# An antibody Fv against a Roseovarius DUF6455 protein

The starting design is an antibody Fv set against a largely helical surface of a DUF6455 domain-containing protein from Roseovarius.

Target: MTNVTFKKHADLVDRMANTLGVDLEEVMMEGRMTMDQLGDAVLSCTGCSCPGDCETWLAARQGSADEAPDYCRNADMLVRLREGKTA

Starting design: VH: EVQLVESGGGLVQPGGSLRLSCVASGLTSRAYAMSWVRQAPGKGLEWVSAIIEFPPKIYYSDSVKGRFTISRDSSMNTLYLQMDSLRVEDTAVYFCARSKGTIADLLFPPNFDFDYWGQGTLVTVSS VL: QSVVTQPPSVSAAPGQKVTISCSGGSFVIGDNYVSWYQQLPGTAPKLLIYDDSKRPSGIPDRFSGSKSGTSATLDITGLQTGDEADYYCGTYDSRRSANVFGGGTKLTVL

Computed backbone of the complex, before any changes:
Amino acid sequence: MTNVTFKKHADLVDRMANTLGVDLEEVMMEGRMTMDQLGDAVLSCTGCSCPGDCETWLAARQGSADEAPDYCRNADMLVRLREGKTA
Amino acid sequence: EVQLVESGGGLVQPGGSLRLSCVASGLTSRAYAMSWVRQAPGKGLEWVSAIIEFPPKIYYSDSVKGRFTISRDSSMNTLYLQMDSLRVEDTAVYFCARSKGTIADLLFPPNFDFDYWGQGTLVTVSS
Amino acid sequence: QSVVTQPPSVSAAPGQKVTISCSGGSFVIGDNYVSWYQQLPGTAPKLLIYDDSKRPSGIPDRFSGSKSGTSATLDITGLQTGDEADYYCGTYDSRRSANVFGGGTKLTVL
Repeated sequence: MTNVTFKKHADLVDRMANTLGVDLEEVMMEGRMTMDQLGDAVLSCTGCSCPGDCETWLAARQGSADEAPDYCRNADMLVRLREGKTA
Repeated sequence: EVQLVESGGGLVQPGGSLRLSCVASGLTSRAYAMSWVRQAPGKGLEWVSAIIEFPPKIYYSDSVKGRFTISRDSSMNTLYLQMDSLRVEDTAVYFCARSKGTIADLLFPPNFDFDYWGQGTLVTVSS
Repeated sequence: QSVVTQPPSVSAAPGQKVTISCSGGSFVIGDNYVSWYQQLPGTAPKLLIYDDSKRPSGIPDRFSGSKSGTSATLDITGLQTGDEADYYCGTYDSRRSANVFGGGTKLTVL
């Protein structure tokens, strides 16, 4: 996997988190998500069959959403983080 | 408005030492990486070193490893470059530059997209 | 080993298009995002393009970037005399864990 591909999906994970009201930098600084868990979330995103649909969905948002799209493989983890839990 | 101001350049003999400073102001977002980039007279750009505050990471080019030390005082918004064992080929204008970081930078080497630059400070290493 | 290579100079008349290339191996251009910088005489560099093709706010769309395989390209259309400058590509070298710049391209507007 190229650095470009990894960084593209890291961006998608970060943008999805922000759209759901989760600041991953703060979560990491608070110790609620480890580096390995962030890496796993990005790798899970690289396995998604719908990255184009994800980009379109994210581009359509003006601020926030209550739920991730049903194809998002990180949806449950991001909801846990929004609720103040660990990843 | 973001401003980066370098200082500390000057004339020094080979084998000598010099410490550069870069004071940052007007930062509106977290800066993941601050870098030093140099340009010898009439030559191209050469990246020298970078520092990321979170997670703390430091990078050096092979040409300066073991001789230069980058550091940051976040309370002062100041970036430093301590240059030891200076050589004639270290003669250059030294720029301070900022890269906007991404979440990927927590796992992998950052994008070094230098969106803000200082004016540069001249270091001359000559006998 | 291959370094990032740019032509040393290009030239064109006002209003014309110029293309500047940036070539490297898979561990530089192929694997990593490319950025482009303009350096007007006596000034600090300025970011024109990041992430291969994105323009920062304030950069006109007559500057465009693209990448294919291990070669990146900066296109400048509608050339103006104020575009006369040195242009650098920058990327990450995965083997050295370091940023690297191309040697620079001097653009002359004739």

Numbering runs sequentially along each chain. All structures and outcomes here come from computation, and none has been measured experimentally.

CDR-H3 supplies most of the contact. Heavy I103, L106, L107 and F108 cover a hydrophobic patch that includes target F6, A10, L24, M35, L38 and V42, while heavy P109 and N111 hydrogen-bond to target K7. On one flank, heavy R30 forms a salt bridge with target E25, and heavy F54 lies against target M28 and M29. On the other, light D31, N32, Y33 and S94 hold target N3 and V4.

## 1. Heavy R30K

With heavy R30K in CDR-H1, the modelled interface is essentially unchanged. Lysine keeps the positive charge but only grazes target E25, and heavy L106 loses target M35. The salt bridge appears dispensable. The starting sequence remains the working design.

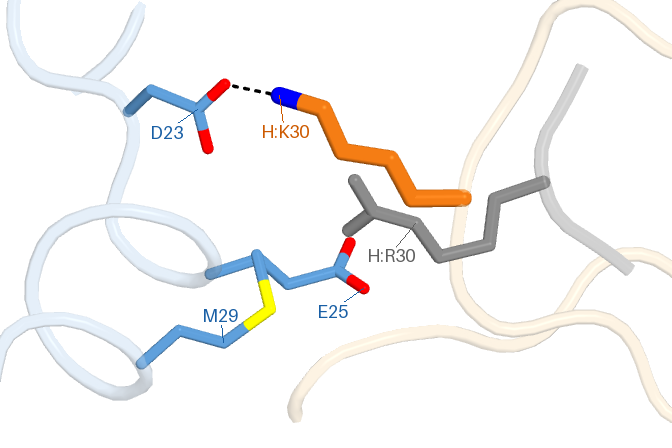
Heavy R30K near target D23, E25 and M29, with the old side chain gray, the new one orange and target residues blue. Each close-up shows one of several predicted models, with close polar atoms joined by dashes; a bond that most other predictions lack is treated as absent in the text.

## 2. Heavy I103L, heavy F108Y and light Y33G

This candidate combines heavy I103L and F108Y in CDR-H3 with light Y33G in CDR-L1, and the modelled interface deteriorates sharply. No reliable pose emerges. The swaps reshape the side chain beside target A10, D14, L24 and L38, add a hydroxyl near target F6, and remove the ring covering target V4. Their effects cannot be separated, and none is kept.

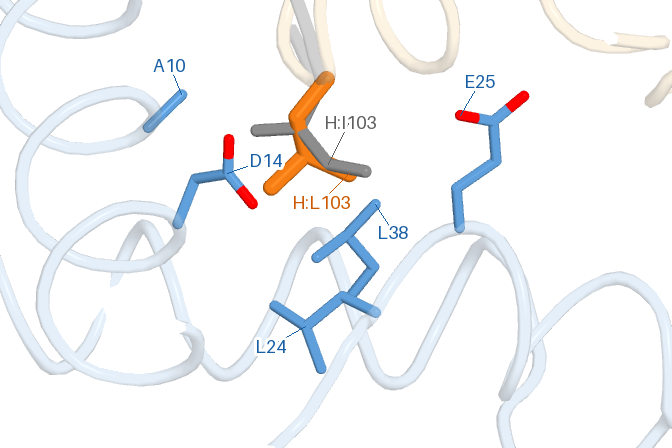
Heavy I103L with target A10, D14, L24, E25 and L38.

## 3. Light Y33R

On its own, light Y33R makes the modelled interface deteriorate severely. Tyrosine rests against target V4, whereas the arginine candidate cannot be placed with confidence. Arginine, like glycine, lacks the aromatic face that probably suits this valine, and it may also be repelled by target K7 and K8. Tyrosine stays.

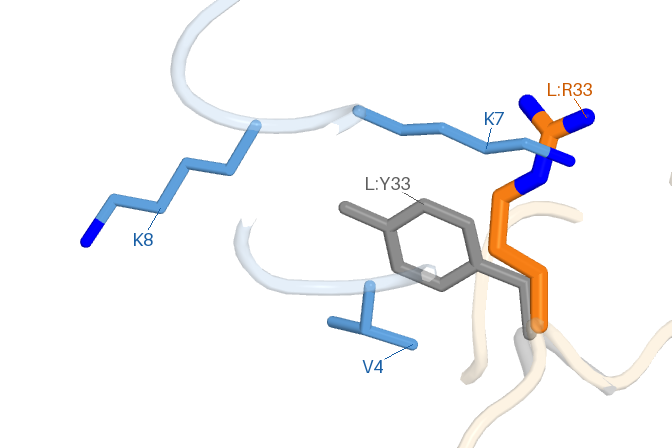
Light Y33R laid onto the earlier design's pose, with target V4, K7 and K8.

## 4. Light D31M

The modelled interface deteriorates with light D31M in CDR-L1. The aspartate's backbone hydrogen-bonds to the backbone of target N3 and V4; with methionine, the pose is uncertain. Methionine has the same backbone groups, so the contacts alone do not explain this. Aspartate may help shape the loop, and it is retained.

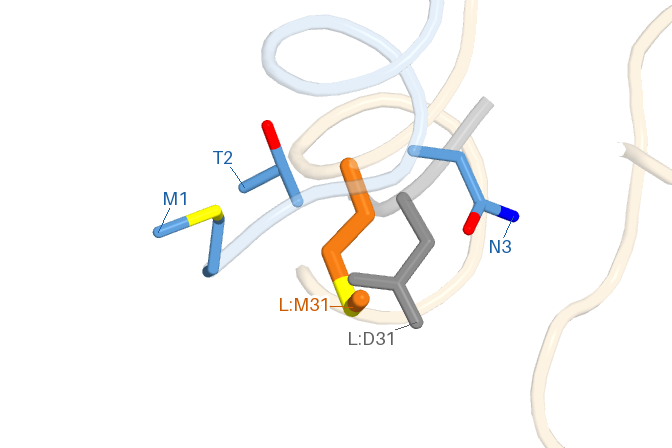
Light D31M beside target M1, T2 and N3.

## 5. Heavy F54M

Heavy F54M, in CDR-H2, leaves the modelled interface about where it was. Phenylalanine spans target M28 and M29, while methionine, still hydrophobic, reaches only M29. The smaller footprint has no evident cost, and the working design stands.

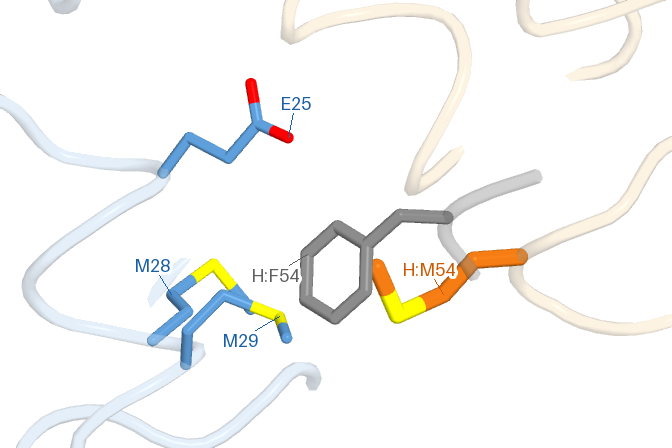
Heavy F54M with target E25, M28 and M29.

## 6. Heavy R30T

Heavy R30T makes little difference to the modelled interface. The short, neutral threonine gives up the salt bridge to target E25 and meets target M29 instead, while heavy F108 gains contact with target K7. Positive charge seems unnecessary here, but the swap is not adopted.

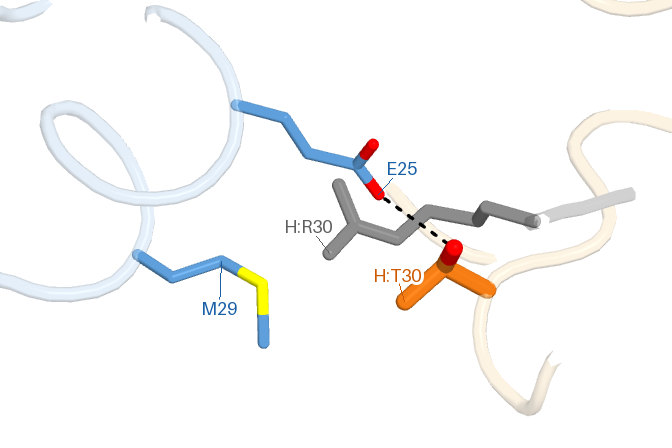
Heavy R30T near target E25 and M29, with the old binder laid onto the new pose.

## 7. Heavy L106I

After heavy L106I in CDR-H3, the modelled interface holds level. Isoleucine keeps leucine's contacts with target M35 and L38 and adds M28, and heavy F108 again reaches target K7. Either hydrophobic shape seems to fit, and leucine stays for now.

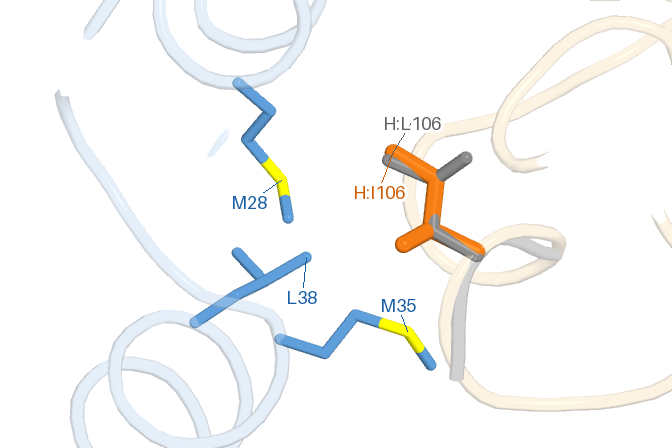
Heavy L106I against target M28, M35 and L38.

## 8. Heavy P56G

The CDR-H2 swap heavy P56G has no clear effect on the modelled interface. Neither residue makes lasting contact with the target, and any added loop flexibility seems harmless. The working design keeps proline.

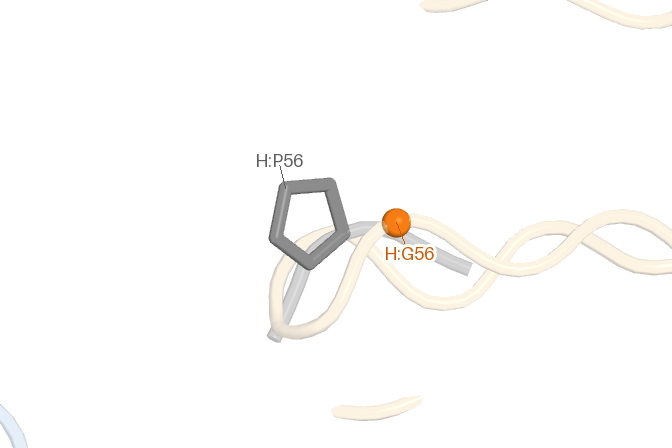
Heavy P56G, with no target residue close enough to be drawn.

## 9. Heavy N111D

With heavy N111D in CDR-H3, the modelled interface stays much the same. The hydrogen bond to target K7 becomes a salt bridge with closer packing, while heavy I103 loses target L38. That loss, or the cost of desolvating the charges, may offset any benefit. Asparagine remains.

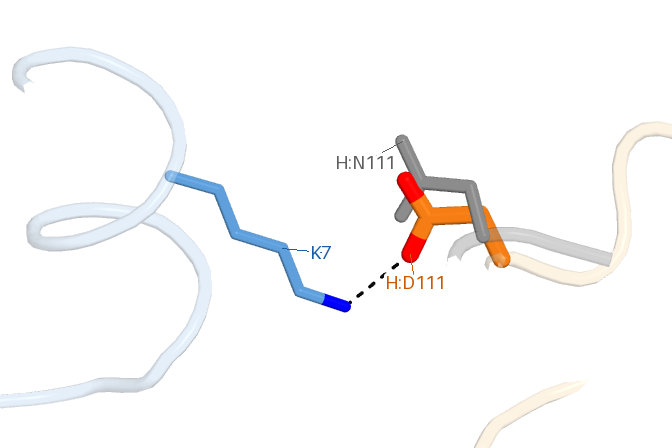
Heavy N111D beside target K7.

## 10. Light G30H

Light G30H, in CDR-L1, neither improves nor harms the modelled interface appreciably. Glycine and histidine alike just brush target T2, suggesting an edge position with room to spare. The candidate is set aside.

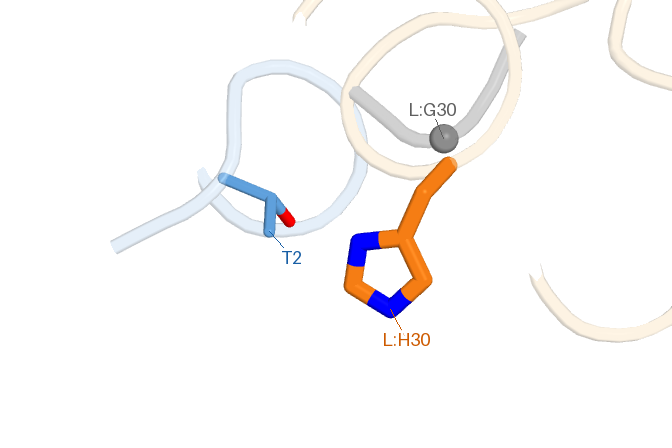
Light G30H near target T2.

## 11. Heavy F54N

The modelled interface is about the same with heavy F54N. Polar asparagine lets go of target M28 and M29. Elsewhere, heavy F108 replaces A104 against target K7, and light D31 settles against target T2. Together with the methionine result, this suggests the ring contributes little, though the working design retains it.

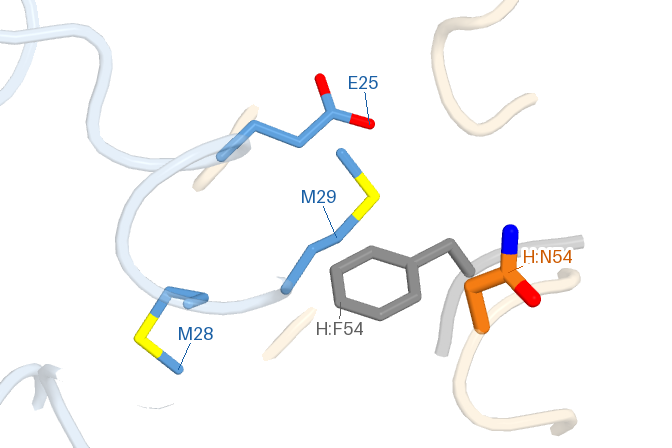
Heavy F54N with target E25, M28 and M29.

## 12. Heavy I103P

With heavy I103P in CDR-H3, the modelled interface improves. Proline keeps target L24, leaves A10, D14 and L38, and picks up E25. Heavy T102 now contacts and hydrogen-bonds to target D14, and the heavy R30 backbone bonds to target E25. Meanwhile heavy A104, L106 and L107 lose target K7, M35 and G39, respectively.

Proline restricts the backbone, so the gain plausibly comes from reseating the loop. This candidate becomes the working design.

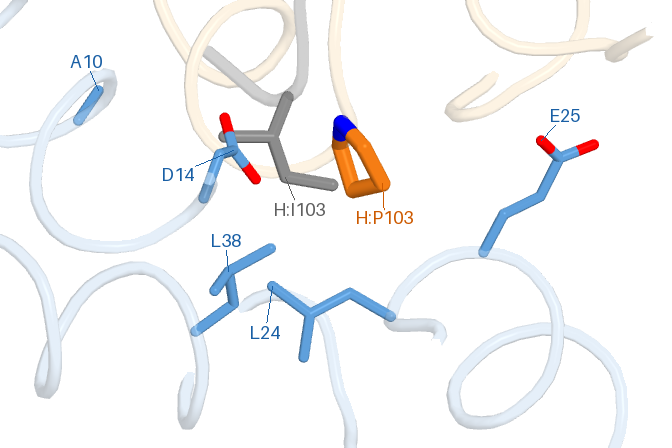
Heavy I103P among target A10, D14, L24, E25 and L38.

## 13. Heavy D105R, L106S and L107V

Heavy D105R, L106S and L107V go into CDR-H3 together, and the modelled interface improves. In the reseated loop, heavy D105 has a salt bridge to target K7 and backbone hydrogen bonds to K7 and D14. Arginine gives these up, lying along K7 and pairing with target D11 instead. Heavy L106 has disengaged by now, and serine only skims target M35. Valine keeps leucine's hold on target M35 and L38 and adds G39.

Heavy A104 also gains target V13, although heavy T102 sits less snugly against target D14 and light D51 approaches the like-charged target D11. Arginine may ease that repulsion, but no swap can take individual credit. All are carried forward.

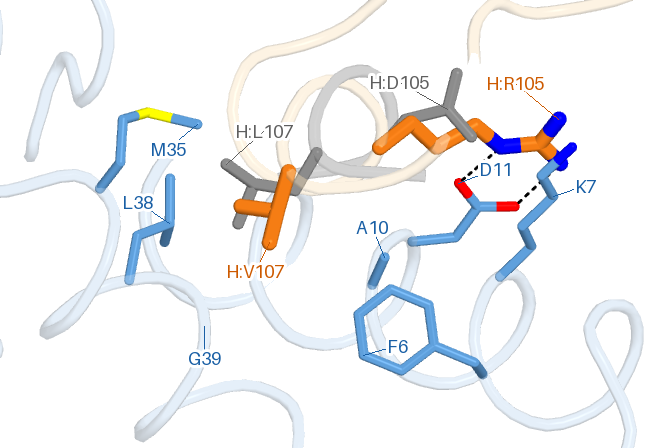
Heavy D105R and L107V with target F6, K7, A10, D11, M35, L38 and G39.

## 14. Heavy R30K, V107D and F108L

When heavy R30K, V107D and F108L are combined, the modelled interface deteriorates greatly. No dependable pose remains. In the working design, heavy R30 meets target E25 and M29, heavy V107 covers target M35, L38 and G39, and heavy F108 meets target F6. Burying aspartate in that hydrophobic patch is a likely cause, though losing the ring may matter too, and lysine was tolerated only in an earlier background. The swaps are dropped.

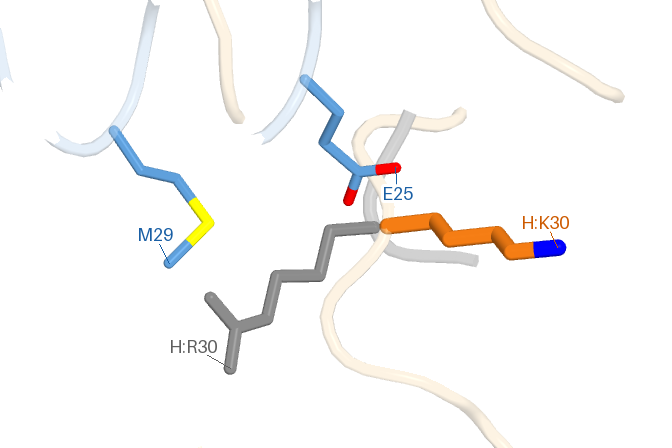
Heavy R30K laid onto the earlier design's pose, with target E25 and M29.

## 15. Heavy A31L

Heavy A31L, in CDR-H1, improves the modelled interface. Alanine hardly reaches target E25, whereas leucine rests against it, presumably along the glutamate's aliphatic stem. Heavy P103 also gains contact with target D14. The swap is kept.

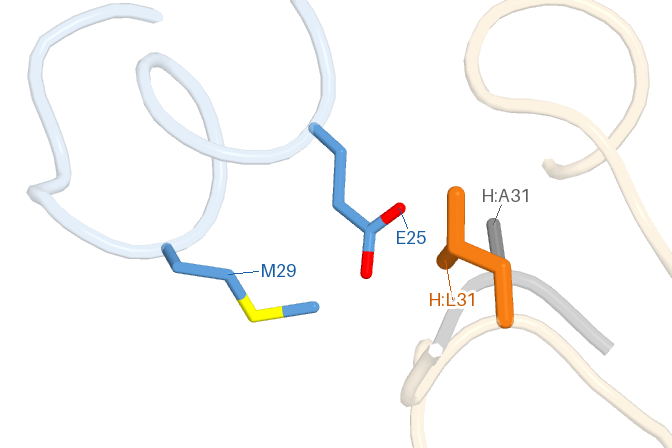
Heavy A31L beside target E25 and M29.

## What the target favors

The last candidate is the best overall. It carries heavy A31L, I103P, D105R, L106S and L107V, and its modelled interface is greatly improved over the start, with a confidently predicted pose.

Final design: VH: EVQLVESGGGLVQPGGSLRLSCVASGLTSRLYAMSWVRQAPGKGLEWVSAIIEFPPKIYYSDSVKGRFTISRDSSMNTLYLQMDSLRVEDTAVYFCARSKGTPARSVFPPNFDFDYWGQGTLVTVSS VL: QSVVTQPPSVSAAPGQKVTISCSGGSFVIGDNYVSWYQQLPGTAPKLLIYDDSKRPSGIPDRFSGSKSGTSATLDITGLQTGDEADYYCGTYDSRRSANVFGGGTKLTVL

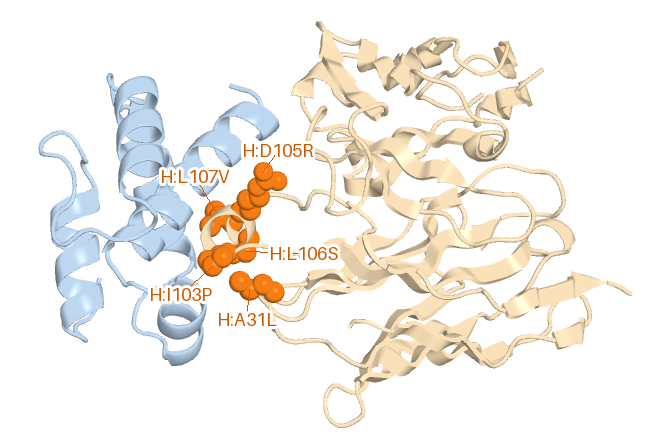
The final complex, with the target pale blue, the binder pale orange and side chains that differ from the start as orange spheres.

The predictions favor a CDR-H3 with proline at heavy 103 against target D14, L24 and E25, and nonpolar residues at heavy 104, 107 and 108 over target F6, A10, V13, M35, L38 and V42. Polar partners surround this core: heavy T102 for target D14, heavy P109 and N111 for target K7, and heavy R105 for target D11, although that arginine was tested only in combination.

On the flanks, they favor leucine at heavy 31 against target E25, and keeping light D31 and Y33 at target N3 and V4. Heavy 30, 54 and 56 and light 30 appear tolerant, and a salt bridge from heavy 30 or 111 brings no clear predicted advantage. The changes to avoid are arginine at light 33, methionine at light 31 and, less certainly, a charge at heavy 107 or loss of the ring at heavy 108.